# Changing a nanobody step by step against a DUF6894 protein

A tyrosine on a helix offered the largest aromatic side chain at the binding site, among arginines, aspartates and isoleucines. The target was a DUF6894 domain-containing protein from Methylobacteriaceae, and the binder a 113-residue nanobody. Every structure and every verdict on binding here came from computation rather than experiment.

Target sequence: MPRYYFDIDDSISIHDEQGQDFSDSAAAQAEAFRRAAVYGGDPANLEKSGVIVVTVRDGPDSVVVRVRLICQVDDRKPGAGANSGVQGSMPHVA

Starting nanobody: DVQLQASGGGSVQAGGSLRLSCVASQNISSIDDLGWYRQVPGSQRERVALILFNAISYAGSVEGRFTISRDNAKNSIYLQMNNLKPEDSAVYYCRAMDSREYWGQGTQVTVSS

The predicted pose of the binder on its target:
Amino acid sequence: MPRYYFDIDDSISIHDEQGQDFSDSAAAQAEAFRRAAVYGGDPANLEKSGVIVVTVRDGPDSVVVRVRLICQVDDRKPGAGANSGVQGSMPHVA
Amino acid sequence: DVQLQASGGGSVQAGGSLRLSCVASQNISSIDDLGWYRQVPGSQRERVALILFNAISYAGSVEGRFTISRDNAKNSIYLQMNNLKPEDSAVYYCRAMDSREYWGQGTQVTVSS
């Protein structure tokens, strides 16, 4: 079975030097989705910008697919001078 | 829920070694995200060493000096710390990420020059 490598990148890089065997690239891609979900479900990994890239390789510089997981946390403090309903309610009217 | 018990901290002179242990209350063989983190007062907690799926990663400041390992039969995670430096002084926390994150209570490491 071919061996695939799963690098994970966010604010830091985690390089997979061991790899894991899969029947084909489709199976490896499915594992990349699973790893992106597991990693992205970790609040420590999404504390900042929340962008995670899982890169599947079948050789040192041979990329098969990239899976990008993007999680955005809406800030209740809108831009300077803006008033918005980010609190989930309308401003009070007297 | 997973409970983690960290131990092995203490005081050591610069250049010395310590081995941290973290024992989990249940089987960790299916946990894909295991690591050691450290924190000094007034700073953010920083990742020191990580086992993530089949990959191991270290903070650059400890690479070549620290080794993370796991023993699934003993439900344990270890951090071997060699050639310790004063800047390694911190409270060290083990962490397991399974459905949600679980933290050990921390163990103090103090390195004197």
């Amino acid at each position: 079975m071919p061996r695939y490598y799963f690098d994970i990148d966010d604010s830091i890089s985690i390089h997979d030097e061991q790899g894991q065997d899969f029947s084909d690239s489709a199976a490896a891609q499915a594992e990349a989705f699973r790893r992106a979900a597991v990693y992205g479900g970790d609040p420590a990994n999404l504390e900042k910008s929340g962008v995670i890239v899982v890169t599947v390789r079948d050789g040192p510089d041979s990329v098969v697919v990239r899976v990008r997981l993007i999680c955005q946390v809406d800030d209740r403090k809108p831009g300077a001078g803006a008033n918005s309903g980010v609190q989930g309610s309308m401003p009070h009217v007297a | 829920d997973v409970q983690l018990q960290a131990s092995g901290g203490g005081s050591v002179q610069a250049g010395g070694s310590l081995r941290l242990s973290c024992v989990a209350s249940q089987n960790i063989s299916s946990i894909d995200d295991l690591g050691w983190y450290r924190q000094v007062p007034g700073s953010q907690r920083e990742r020191v060493a990580l086992i993530l799926f089949n990959a191991i990663s270290y903070a650059g400041s400890v690479e070549g000096r620290f080794t993370i390992s796991r023993d699934n039969a003993k439900n344990s995670i270890y951090l071997q710390m060699n050639n310790l430096k004063p800047e390694d002084s911190a409270v060290y926390y083990c962490r397991a990420m399974d459905s949600r994150e679980y933290w050990g209570q921390g163990t103090q490491v103090t390195v004197s020059s």

Residues were numbered sequentially along each chain, with no antibody numbering scheme. The target presented Arg34, Arg35, Val38 and Tyr39 in helical structure, Ile8 on a strand, and Ile14, Asp16 and Asp42 in loops. Each step changed the reference, meaning the best design so far, and was compared with it.

## Step 1: D32E and L52Y

With D32E and L52Y, the design came out far behind in the prediction. In CDR1, Asp32 had formed a salt bridge with the target's Arg34, while Leu52 in CDR2 had rested against target Ile8 and Tyr39. No reliable pose emerged, and neither change could be blamed alone.

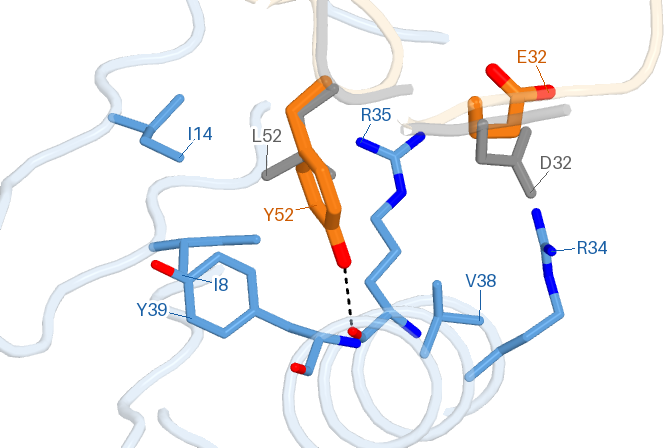
D32E and L52Y, old side chains gray and new ones orange, with target residues including Ile8, Arg34 and Tyr39 in blue. Each close-up shows one of several predicted models, with close polar atoms joined by dashes; the description keeps to bonds found in a majority of the models.

## Step 2: D32G and D33S

D32G and D33S made binding less likely, by the model. The pair removed two CDR1 charges, one pairing with target Arg34 and the other lying uncomfortably near target Asp42. The pose was uncertain, but any relief from repulsion apparently failed to cover the losses.

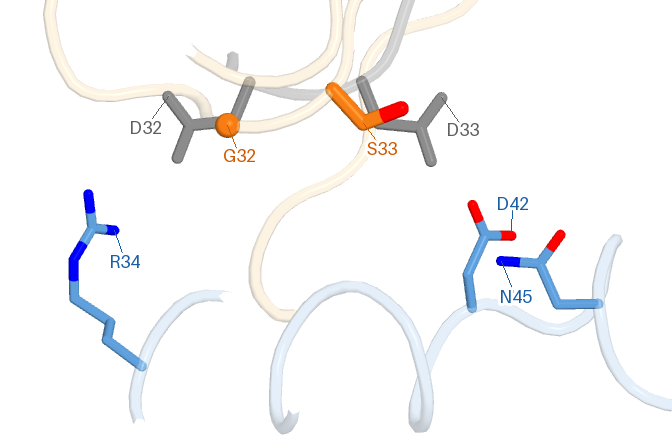
D32G and D33S with target Arg34, Asp42 and Asn45.

## Step 3: R95H and M97E

The modelled interface deteriorated sharply under R95H and M97E in CDR3. Arg95 had made a salt bridge to target Asp42, and Met97 had leaned on it. A mostly neutral histidine and a new acid probably suited that carboxylate poorly, though the variant could not be placed with confidence.

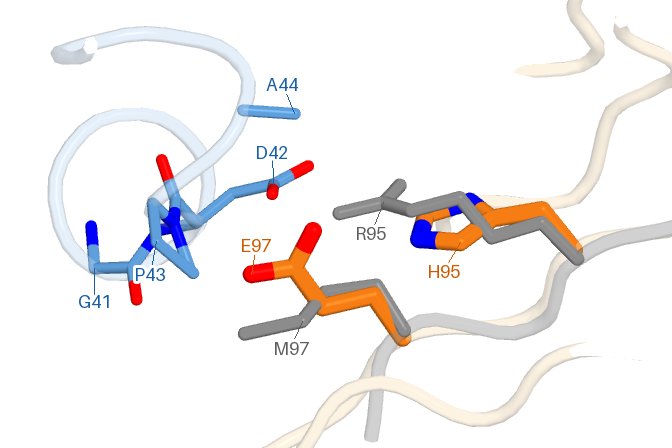
R95H and M97E overlaid on the earlier pose, with target Gly41 and Asp42.

## Step 4: D33T and F53D

D33T with F53D came out far behind in the prediction. Threonine removed the charge near target Asp42, while aspartate replaced a CDR2 ring nestled against target Ile8, Arg35 and Val38. Putting a charge on that greasy surface could have been costly, but no dependable pose supported the idea.

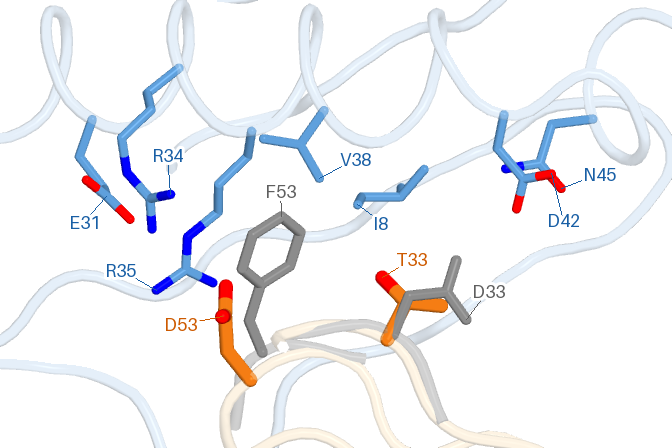
D33T and F53D overlaid on the earlier pose, with target Ile8, Arg35, Val38 and Asp42.

## Step 5: F53T

F53T alone was far less likely to bind, by the model, and its position was unresolved. Small, polar threonine presumably could not cover target Ile8, Arg35 and Val38 as phenylalanine had.

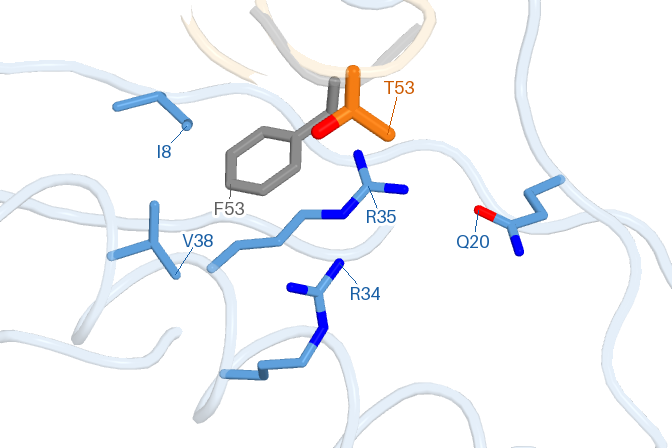
F53T overlaid on the earlier pose, with target Ile8, Arg35 and Val38.

## Step 6: D32Q

With D32Q, the modelled interface deteriorated and the pose became doubtful. Glutamine could offer hydrogen bonds but no salt bridge to target Arg34, suggesting that charge mattered here.

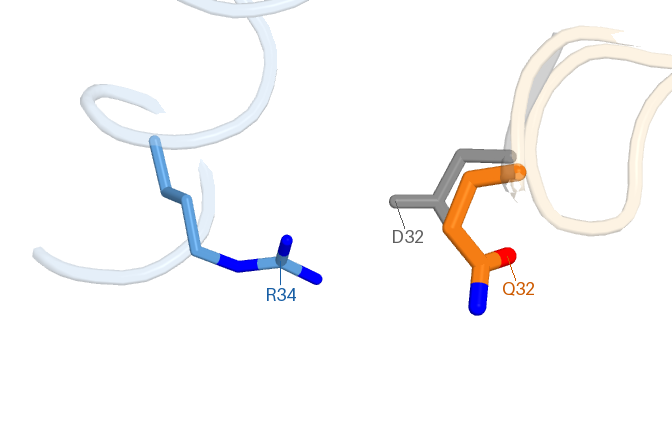
D32Q with target Arg34.

## Step 7: D32Y

D32Y came out behind in the prediction, also without a trustworthy pose. An aromatic ring can stack on arginine, but this one seemed a poor substitute for the acid facing target Arg34.

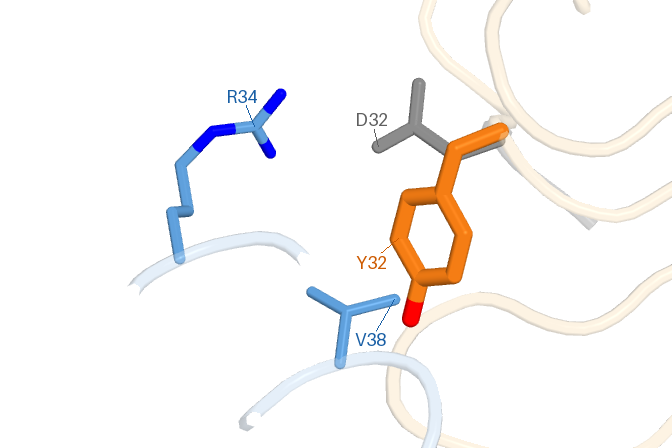
D32Y with target Arg34 and Val38.

## Step 8: F53Q and S57E

F53Q and S57E left the nanobody much less likely to bind, by the model. These CDR2 changes removed the ring and put an acid where Ser57 had touched target Ile14. Either could have mismatched its nonpolar neighbours, and no firm pose was found.

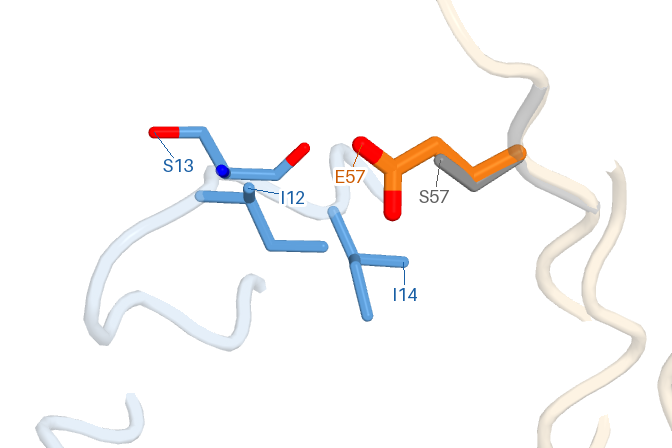
S57E overlaid on the earlier pose, with target Ile12, Ser13 and Ile14.

## Step 9: D32E and S57A

The modelled interface improved with D32E and S57A, which together gave the new reference. Glu32 kept the salt bridge to target Arg34, despite approaching the like charge of target Glu31. Ala57 still lay against target Ile14, plausibly a better partner for a methyl than for a hydroxyl. Their shares were not separated here.

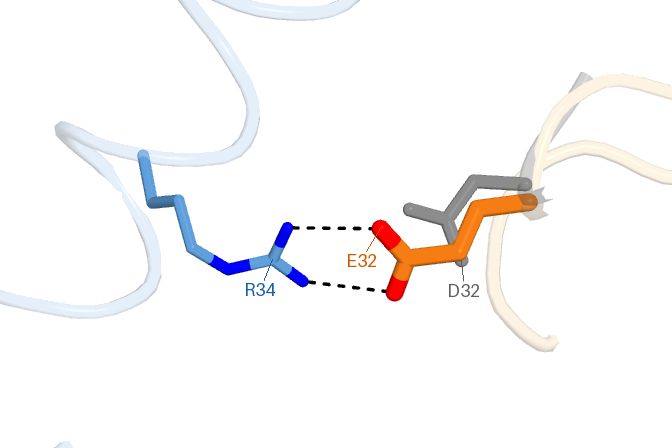
D32E with target Arg34.

## Step 10: E32D

The reversal E32D came out behind in the prediction. Aspartate still paired with target Arg34 and even avoided Glu31, so the contacts did not explain the loss; perhaps glutamate's extra reach gave better geometry. Glu32 stayed, and its advantage pointed to L52Y as the likely problem in step 1.

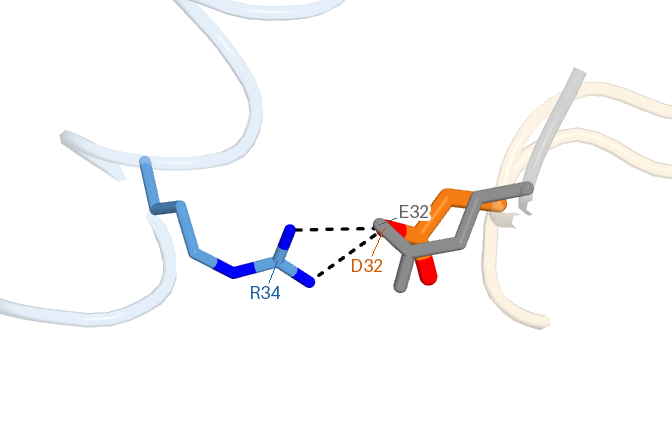
E32D with target Arg34.

## Step 11: N54G

N54G was less likely to bind, by the model. Asn54 in CDR2 had hydrogen-bonded to target Asp16, Arg35 and the Gly19 backbone, whereas glycine only grazed target Gln18. New contacts from the binder's Arg47 to Ile12 and Asn45, and its Leu50 to Ile14, apparently did not compensate.

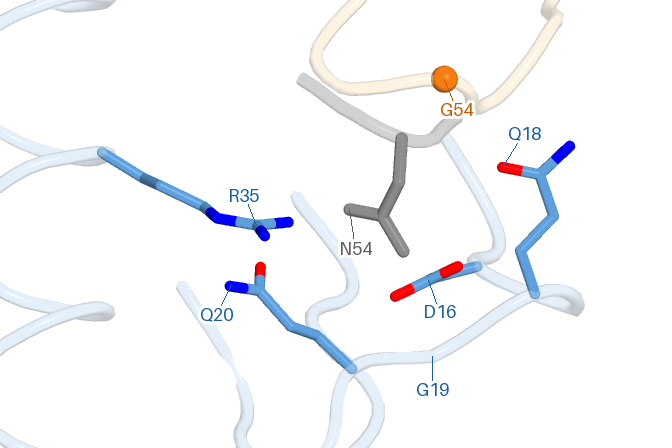
N54G with target Asp16, Gln18, Gly19 and Arg35.

## Step 12: N54F

Under N54F, the modelled interface deteriorated greatly, leaving no credible pose. A bulky ring could not reproduce the hydrogen bonds of asparagine, whose amide can both donate to an acid and accept from an arginine.

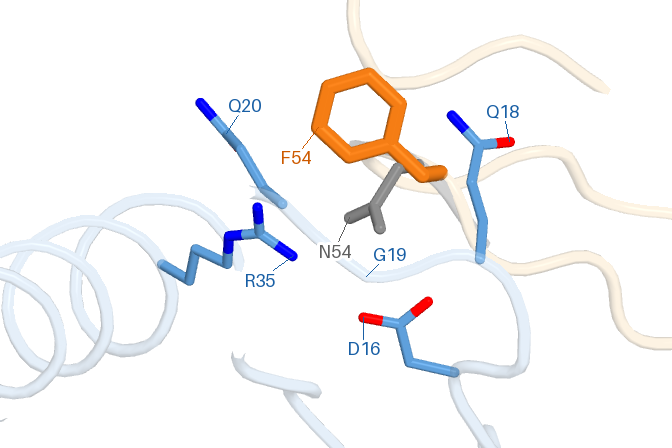
N54F with target Asp16, Gly19 and Arg35.

## Step 13: F53Y and R95K

F53Y with R95K came out far behind in the prediction. Both were conservative, keeping a ring for target Ile8, Arg35 and Val38 and a positive charge for target Asp42. The pose was nevertheless unreliable, and the cause remained open.

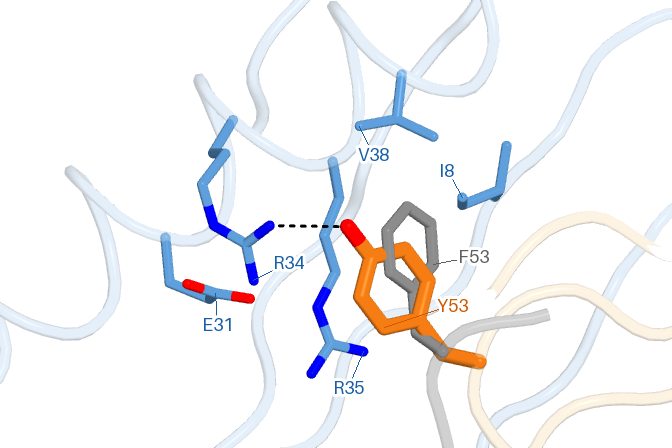
F53Y with target Ile8, Arg35 and Val38.

## Step 14: M97H

M97H lowered the modelled likelihood of binding. Histidine lay against target Asp42 just as methionine had, so the contacts offered no explanation. Its shorter, stiffer side chain may have fitted less easily.

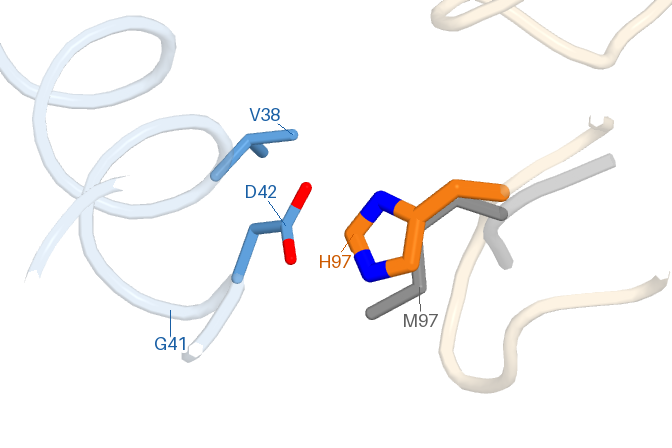
M97H with target Val38, Gly41 and Asp42.

## Step 15: A55S

A55S in CDR2 came out ahead in the prediction and was carried forward. Ala55 had pressed against target Asp16; serine merely brushed Ile14, His15 and Asp16. The binder's framework Arg47 gained a hydrogen bond to target Asn45, so the benefit may have been indirect.

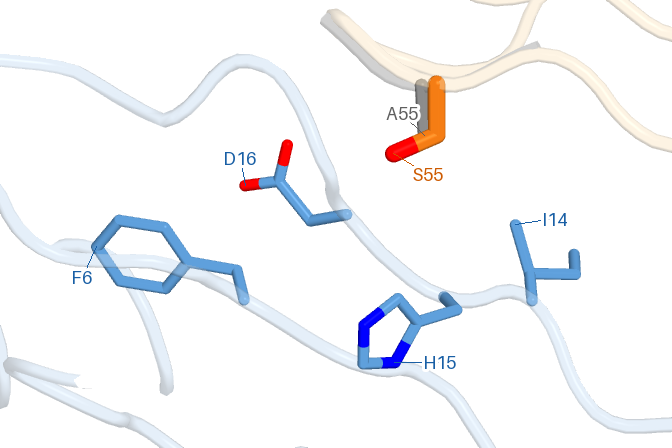
A55S with target Ile14, His15 and Asp16.

## Step 16: F53Y

On its own, F53Y made the modelled interface deteriorate badly, with no settled pose. One added hydroxyl was enough, suggesting that the space beside target Ile8, Arg35 and Val38 lacked room or a partner for it. This could also have accounted for step 13, leaving R95K unjudged.

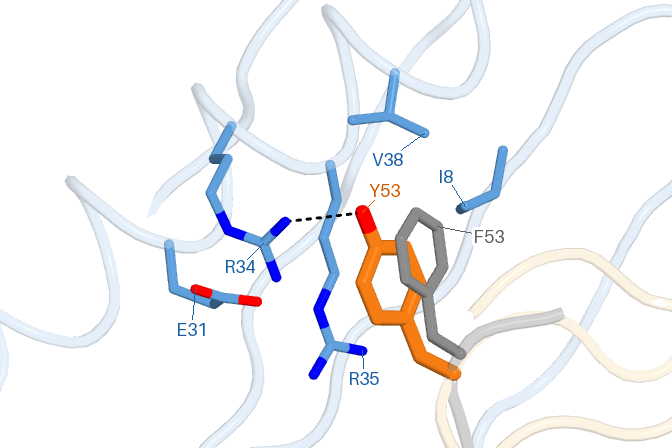
F53Y with target Ile8, Arg34, Arg35 and Val38.

## Step 17: L52I and S99R

L52I with S99R was more likely to bind, by the model, and became the reference. Leu52 had by then touched only target Tyr39, while the differently branched isoleucine also reached Ile14. Position 99 in CDR3 had no lasting target contact before or after. Broader packing was a plausible cause, but neither change was tested alone.

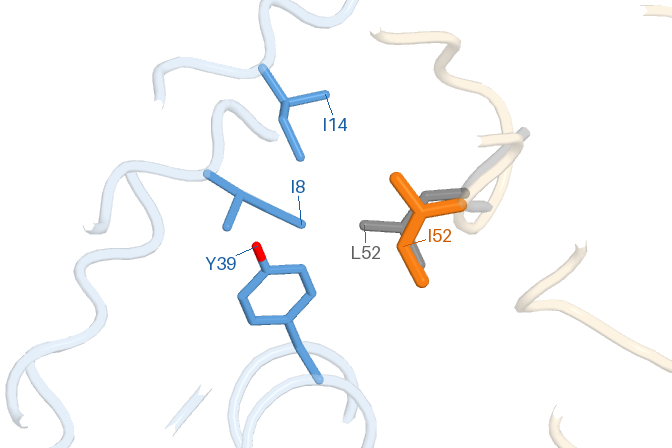
L52I with target Ile8, Ile14 and Tyr39.

## Step 18: I52M and S55G

The pair I52M and S55G came out behind in the prediction. Methionine kept the contacts with target Ile14 and Tyr39, and glycine lost only a faint touch on Asp16. These differences explained little, although both replacements could have made CDR2 more flexible.

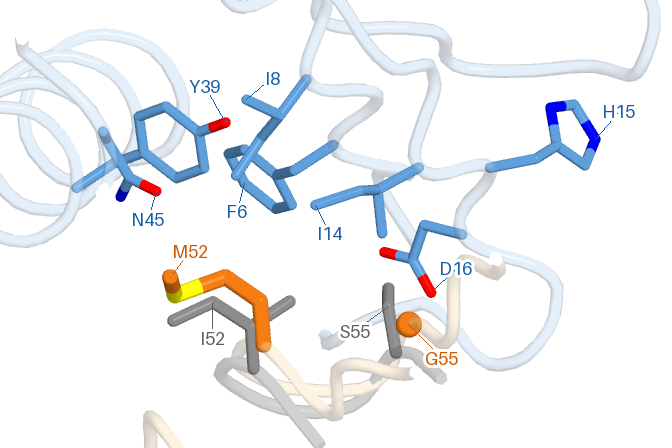
I52M and S55G with target Ile14, His15, Asp16 and Tyr39.

## Step 19: M97R

With M97R the modelled interface improved, and the change was kept. Arginine still rested on target Asp42 and added a hydrogen bond to the Val38 backbone. Its length probably allowed a bond that histidine had not made, and its charge may have suited the nearby acid.

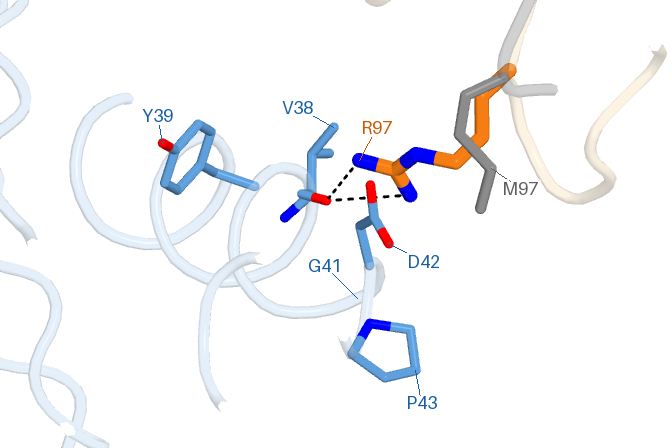
M97R with target Val38, Tyr39 and Asp42.

## The final design

The best design carried D32E, L52I, A55S, S57A, M97R and S99R. It came out far ahead of the start in the prediction, with a confidently modelled interface.

Final nanobody: DVQLQASGGGSVQAGGSLRLSCVASQNISSIEDLGWYRQVPGSQRERVALIIFNSIAYAGSVEGRFTISRDNAKNSIYLQMNNLKPEDSAVYYCRARDRREYWGQGTQVTVSS

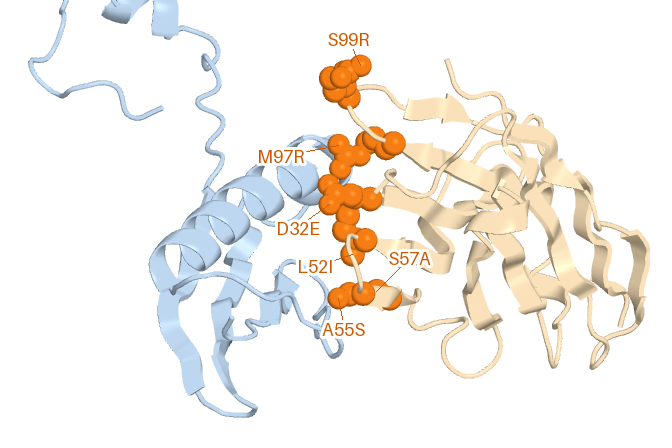
The final complex, with the target pale blue, the binder pale orange and the changed side chains as orange spheres.

## What the target wanted from a binder

The predictions favored a hydrophobic CDR2 patch with well-matched polar contacts around it. Phe53 covered target Ile8, Arg35 and Val38, while Asn54 hydrogen-bonded to Asp16 and Arg35. Ile52 met target Ile14 and Tyr39, and Ala57 met Ile14, though each arrived with another change. Serine was preferred to alanine at position 55.

For charge, the predictions favored an acid at binder position 32, preferably glutamate, facing target Arg34. Arginines at 95 and 97 faced target Asp42, the first forming a salt bridge and the second also reaching the Val38 backbone. Framework Arg47 added a hydrogen bond to target Asn45.

The clearest things to avoid, by the model, were replacing Phe53, even with tyrosine, giving up the amide at 54, neutralizing position 32 and placing histidine at 97. The binder's Asp33 remained near target Asp42, but it was never changed alone, so the cost of that apparent repulsion stayed unknown.